# Side-chain changes in a nanobody against a hydrogenase maturation protease

The binder covered a largely hydrophobic stretch of β-strands and their adjoining loops, with acidic residues along one edge, on a hydrogenase maturation protease from Bacilli. It was a nanobody of 112 residues.

Target sequence, possibly one domain of the protein: MKCQITETGYLQIPSEIAQRYFATGAVIAILDEHDLLIMPVNYVGAGGLILKYRNAKGDRSVLVSELLPDDVDYGPRTVEWDENALALRIPLYVK

Starting design: EVQLVESGGGLVQAGGSLRLSCVASGIDIRRNLMAWYRQPPGNERDWVATIFRVYRQYADSVKGRFTVSRDNAKNTLYLQMNSLEPEDTATYYCWDYRNDIWGQGTLVTVSS

A model of the two together, with the target as the first chain:
């Protein structure tokens, strides 16, 4: 599975991943060591984020710039669903 | 049975401090994402603070005044609240992400 980090600090989530894991569109985003975790929730309150639609295919995005360390490059990421964290895990540093 | 129990609320003068506790039973909270929320009278629940492993996040309204922490030996989540203001008056709840459960809440009243 692949996601994209943009130069403007957005995480882009393809429709297949968004439909499978993020049907509500409400998430919590947090940093775990060198990985970004995106956690689906039923309720976000003031501390959560809403996934925005990018296109009619159902691709989504969310602004995560406040969580990203300064030295994280933009580009594609190979991502996985982490069953222990109940979260989509996005490695921030590739290679 | 998984259960969260908050305590430590009460009446305090503005500028004072309180420490809230959330004791977890039936789960190990050491590596879980846990959070504090508060519900002011007549309002919706607002997020206050999140703890996950080494990371802590705070709502802007409480940054520098509140500190979230965890005692792994006691399976207990804490919220240290300093420099309390009347606007901090609320029922405070702890929340466990993994099980999507809430405690019963503990009332904090800050008088001027």

All structures and outcomes here were computed, so each verdict reflects a predicted interface and none rests on an experiment. Numbering runs sequentially along each chain and follows no antibody scheme. Every change was made in the binder and compared with the incumbent, the best design up to that point.

## Trial 1: F52V

F52, in CDR2, rested against target I30, D32 and L37. Changing it to valine sharply lowered predicted affinity, and the starting design remained the incumbent. The variant had no reliable pose, perhaps because valine was too short to cover the surface under the ring.

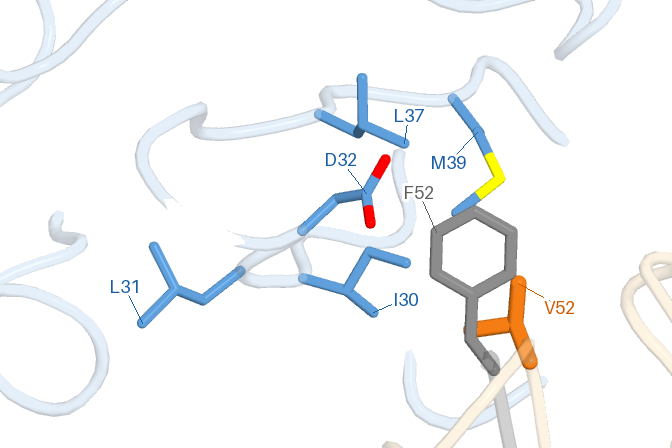
F52V beside target I30, D32 and L37, with the old side chain gray, the new one orange and target residues blue. Each close-up shows one of several predicted models, with close polar atoms joined by dashes; only those that persist from model to model count as bonds in the text.

## Trial 2: D100M

D100, in CDR3, only grazed target N42. Following D100M, the complex showed improved predicted binding, and the variant became the incumbent. M100 lay against target V41. A flexible, nonpolar side chain probably suited that valine better than a carboxylate, which is costly to shield from water.

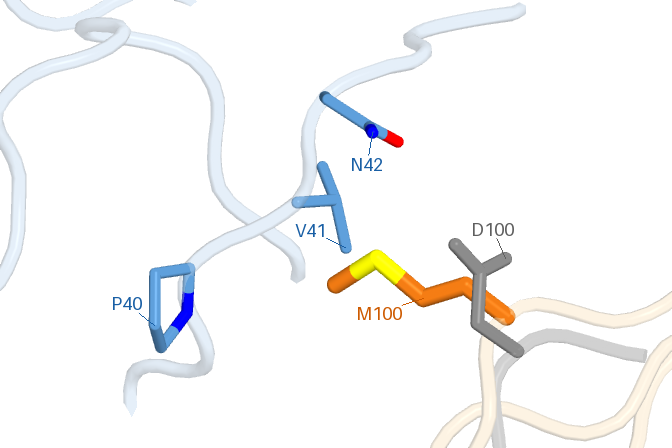
D100M with target P40, V41 and N42.

## Trial 3: Y55H and R98Y

In the incumbent, Y55 of CDR2 touched target I30 and L31. R98 of CDR3 leaned on target L86 and hydrogen-bonded to the backbone of N84. With both changes, predicted affinity fell steeply, and the pair was dropped. No dependable complex emerged. Histidine may have been too polar for its aliphatic neighbors, but the two effects could not be separated.

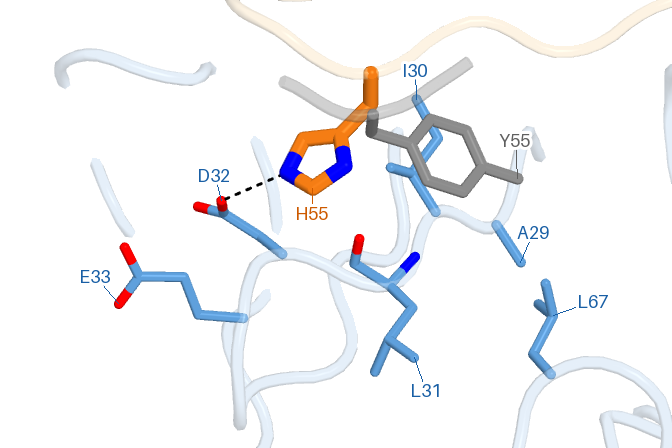
Y55H near target I30, L31 and L67.

## Trial 4: F52Y

This change added a hydroxyl to the ring that met target I30, D32 and L37. When it was introduced into the incumbent, modelled binding was greatly weakened, so F52 stayed. The placement of the binder became uncertain, and the contacts offered no explanation for so large an effect.

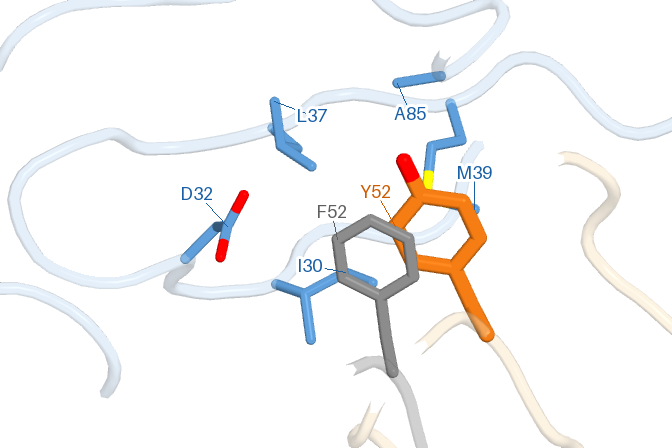
F52Y with target I30, D32 and L37.

## Trial 5: F52L

Leucine replaced the phenylalanine lying on target I30, D32 and L37. The outcome was a large predicted loss of binding, and the change was discarded. As with valine, no trustworthy pose was found, suggesting that hydrophobicity alone could not stand in for a flat ring.

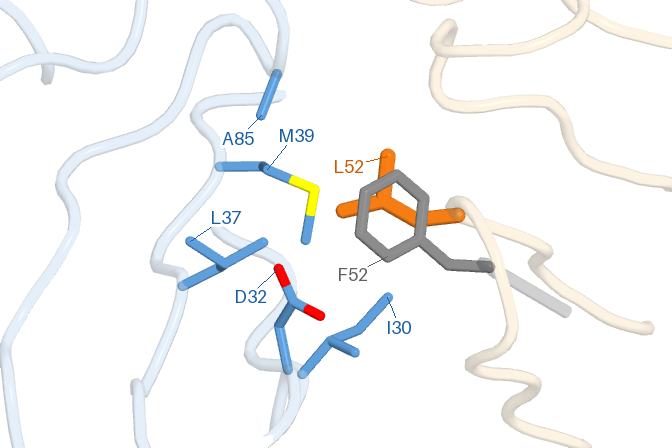
F52L with target I30, L37 and M39.

## Trial 6: L33F and R53S

L33, in CDR1, sat on target I30 and M39. R53, in CDR2, lay against target D32 and formed salt bridges with D32 and E33. Together the changes cut predicted affinity severely, and neither was kept. The variant lacked a convincing pose. Extra bulk at 33, lost charge at 53, or both could have been responsible.

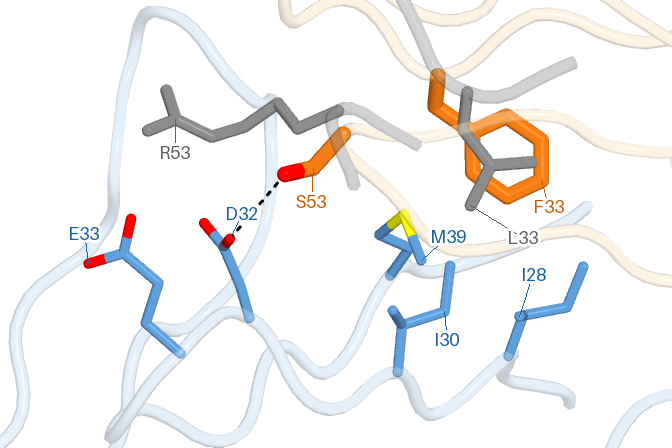
L33F and R53S with target I30, D32, E33 and M39.

## Trial 7: Y55H and Y97K

Y55 contacted target I30 and L31. Y97, in CDR3, nestled among target M39, V41 and L86 and hydrogen-bonded to the L86 backbone. Following these changes, the complex showed badly impaired predicted binding, and the incumbent stood. No pose was well supported. Lysine would have brought charge into nonpolar surroundings, though Y55H may also have contributed.

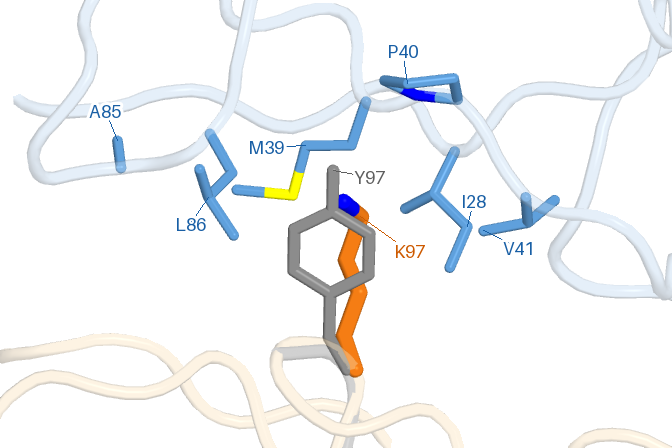
Y97K, laid onto the earlier design's pose, with target M39, V41 and L86.

## Trial 8: R98V and M100L

R98 engaged target N84 and L86, while M100 touched target V41. With valine and leucine in their places, predicted affinity dropped a long way, and both were set aside. The binder could not be positioned reliably. The branched side chains may have fitted CDR3 poorly, but neither was tried alone.

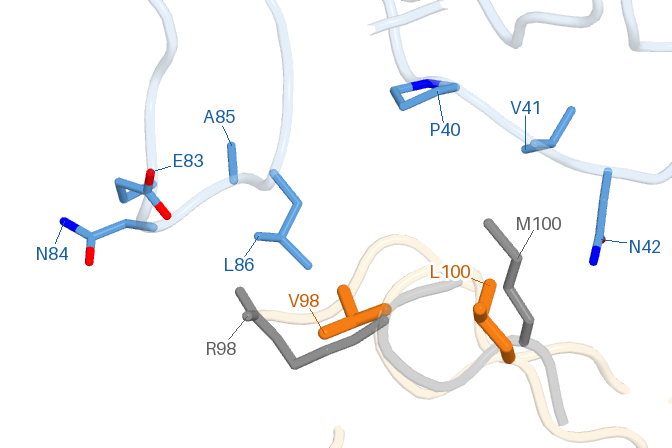
R98V and M100L, laid onto the earlier design's pose, with target V41, N84 and L86.

## Trial 9: R53V

R53 paired with the acidic target residues D32 and E33. When valine was introduced there, predicted binding was much weakened, so the arginine stayed. The variant had no credible pose. Valine could form neither salt bridge, which suggested that this edge of the site wanted a positive partner.

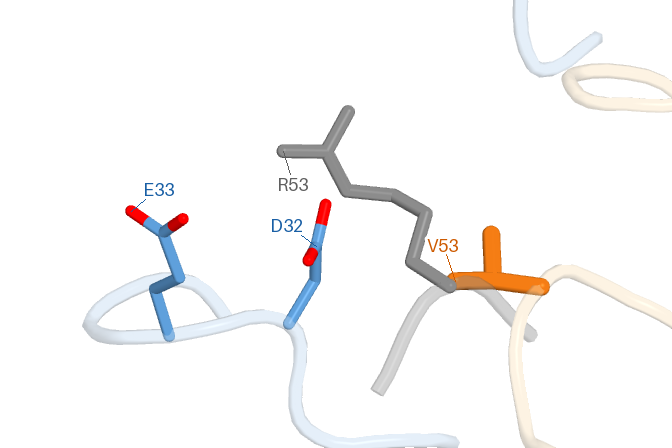
R53V with target D32 and E33.

## Trial 10: Y55F

This change removed the hydroxyl from the ring touching target I30 and L31. The outcome was a gain in predicted binding, and the variant became the incumbent. F55 kept those contacts and also reached L67, on a target helix, although binder W95 lost a contact with target V41. A wholly nonpolar ring probably settled more easily among these aliphatic residues.

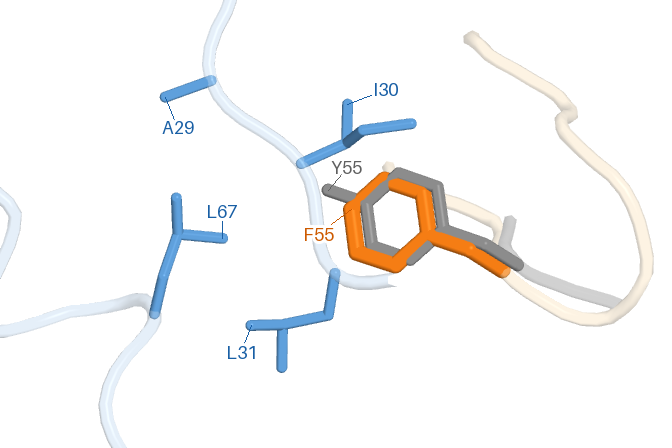
Y55F with target I30, L31 and L67.

## Trial 11: F52Y and V54S

F52 still rested on target I30, D32 and L37, while V54, also in CDR2, had no lasting target contact. The pair raised predicted affinity, and both changes were carried forward. Y52 touched the same residues as F52, and S54 made no consistent contact, so the contacts did not explain the gain. Since F52Y had fared badly in trial 4, its effect apparently depended on S54, the newly present F55, or both.

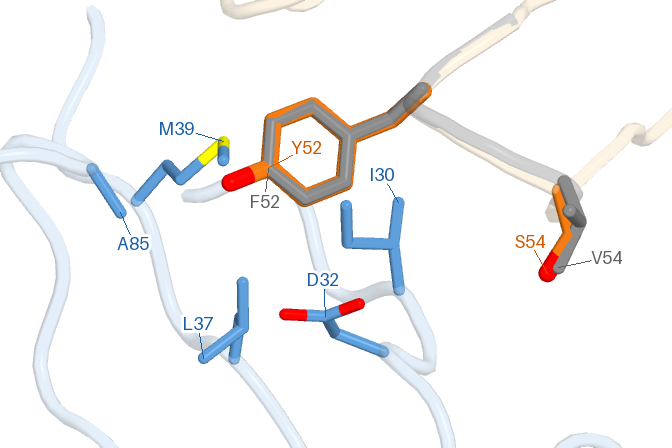
F52Y and V54S, with target I30, D32 and L37.

## Trial 12: F55G and Y97V

F55 covered target I30, L31 and L67, and Y97 met target M39, V41 and L86. Following the double change, modelled binding was heavily impaired, and the incumbent held. No reliable complex was obtained. Losing both rings likely stripped away much of the hydrophobic contact, in unknown shares.

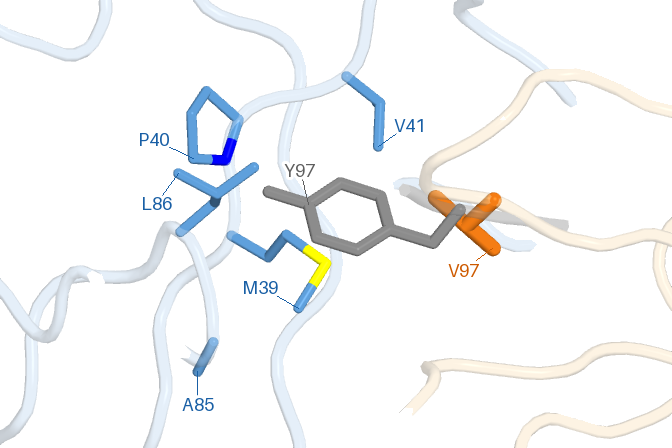
Y97V with target M39, V41 and L86.

## Trial 13: L33F

The leucine on target I30 and M39 was now changed alone. With L33F, predicted affinity fell markedly, and leucine was retained. F33 still touched I30 and M39 and added target I28, so more contacts did not mean a better design. The larger, rigid ring may have crowded a space that leucine already filled.

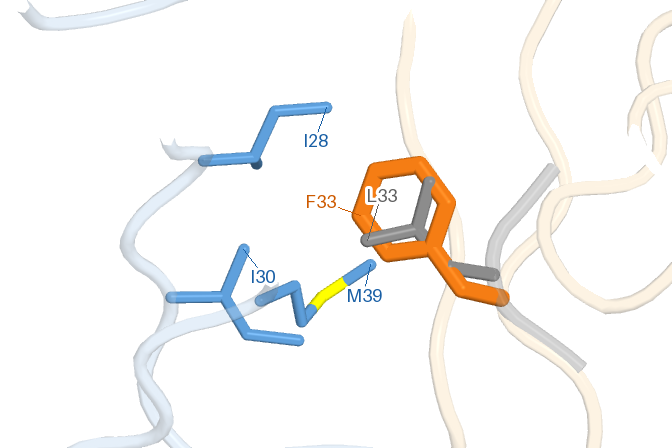
L33F with target I28, I30 and M39.

## Trial 14: W95I

W95, at the base of CDR3, lay against target I28. When isoleucine was introduced, predicted binding was drastically weakened, and the change was rejected. The pose became uncertain. The broad indole may have both covered I28 and braced the loop, roles that isoleucine would struggle to fill.

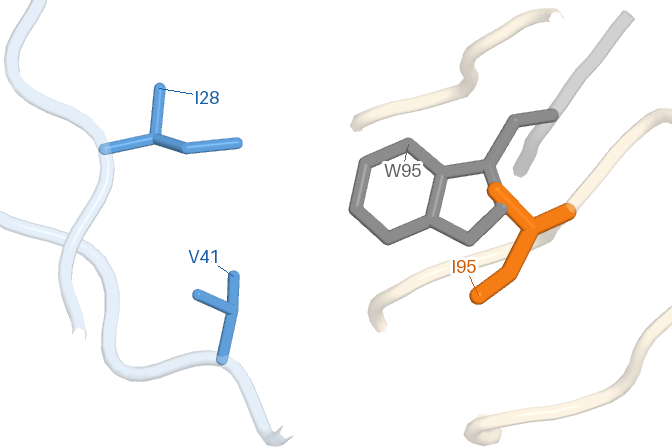
W95I with target I28 and V41.

## Trial 15: R98P

R98 hydrogen-bonded to the backbone of target N84 and rested on L86. The outcome of R98P was no real change in predicted binding, and the incumbent kept its place. P98 preserved the L86 contact without the hydrogen bond, and binder Y97 gained a contact with target P40. The bond therefore seemed dispensable, or was offset by the new contact or a stiffer loop.

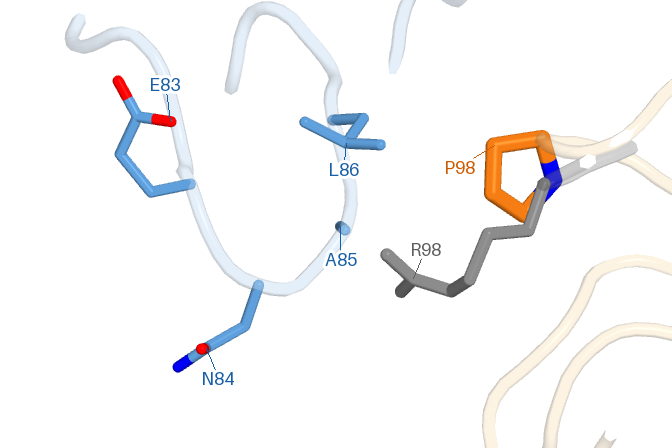
R98P with target N84, A85 and L86.

## Trial 16: Y97I

Y97 lay among target M39, V41 and L86, hydrogen-bonded to the L86 backbone. Changing it to isoleucine greatly lowered predicted affinity, so tyrosine stayed. No convincing pose remained. Like lysine and valine in the earlier pairs, isoleucine lacked the ring and its hydroxyl, so shape, hydrogen bonding or both probably mattered.

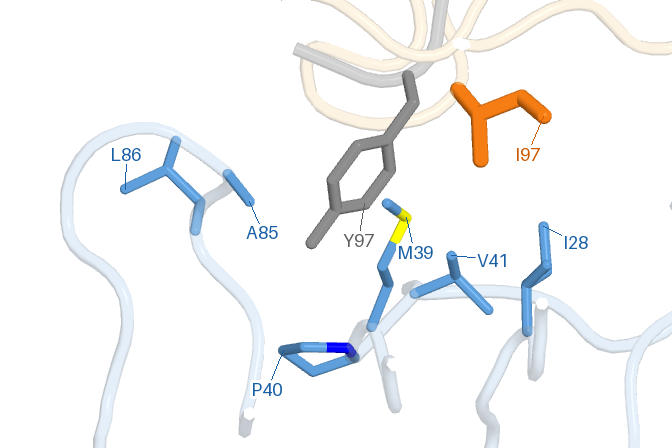
Y97I with target M39, V41 and L86.

## Trial 17: Y52W and R53N

Y52 touched target I30, D32 and L37, and R53 formed salt bridges with target D32 and E33. Following the two changes, the complex showed impaired predicted binding, and neither was adopted. W52 kept the old contacts, extended to target M39 and A85, and hydrogen-bonded to D32. N53 also hydrogen-bonded to D32, but the salt bridges were gone. Their loss may have outweighed the added contacts, though tryptophan's own effect was not isolated.

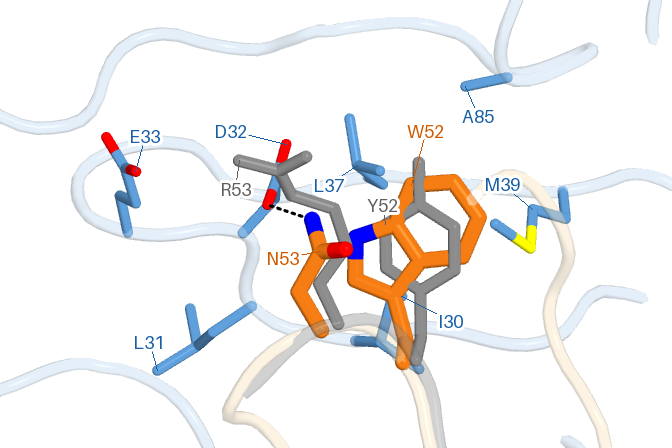
Y52W and R53N with target D32, E33, M39 and A85.

## The best design

The incumbent from trial 11 was the best overall, carrying F52Y, V54S, Y55F and D100M. Its interface was modelled with confidence, and its predicted binding was far better than that of the starting design.

Final design: EVQLVESGGGLVQAGGSLRLSCVASGIDIRRNLMAWYRQPPGNERDWVATIYRSFRQYADSVKGRFTVSRDNAKNTLYLQMNSLEPEDTATYYCWDYRNMIWGQGTLVTVSS

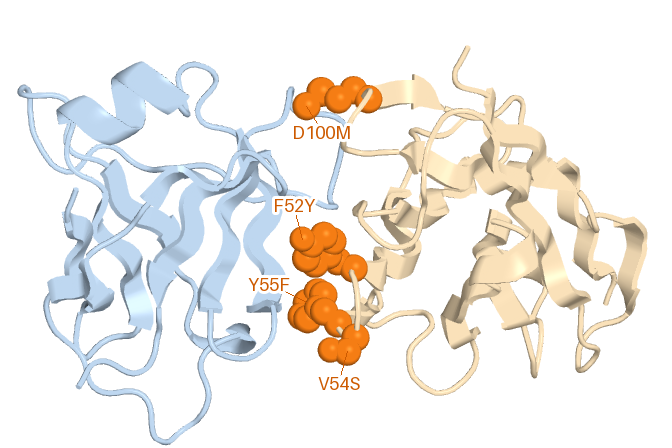
The final complex, with the target pale blue, the binder pale orange and side chains that differ from the start as orange spheres.

## What this target wants from a binder

The predictions favored well-fitted hydrophobic side chains over the target's strands. These were leucine at binder position 33 for I30 and M39, phenylalanine at 55 for I30, L31 and L67, and tryptophan at 95 for I28. Position 97 favored tyrosine, which touched target M39, V41 and L86 and hydrogen-bonded to the L86 backbone. Methionine at 100 suited target V41 better than aspartate did. Framework W47 lay on target A46 and G47 but was never varied.

Position 52 favored an aromatic ring over target I30, D32 and L37, with tyrosine succeeding only alongside S54 and F55. Position 53 favored arginine opposite target D32 and E33, as every variant without it fared worse. Position 98 accepted either arginine or proline against target L86.

The predictions argued against aliphatic replacements for the rings at 52, 95 and 97, against phenylalanine at 33, and against removing the positive charge at 53.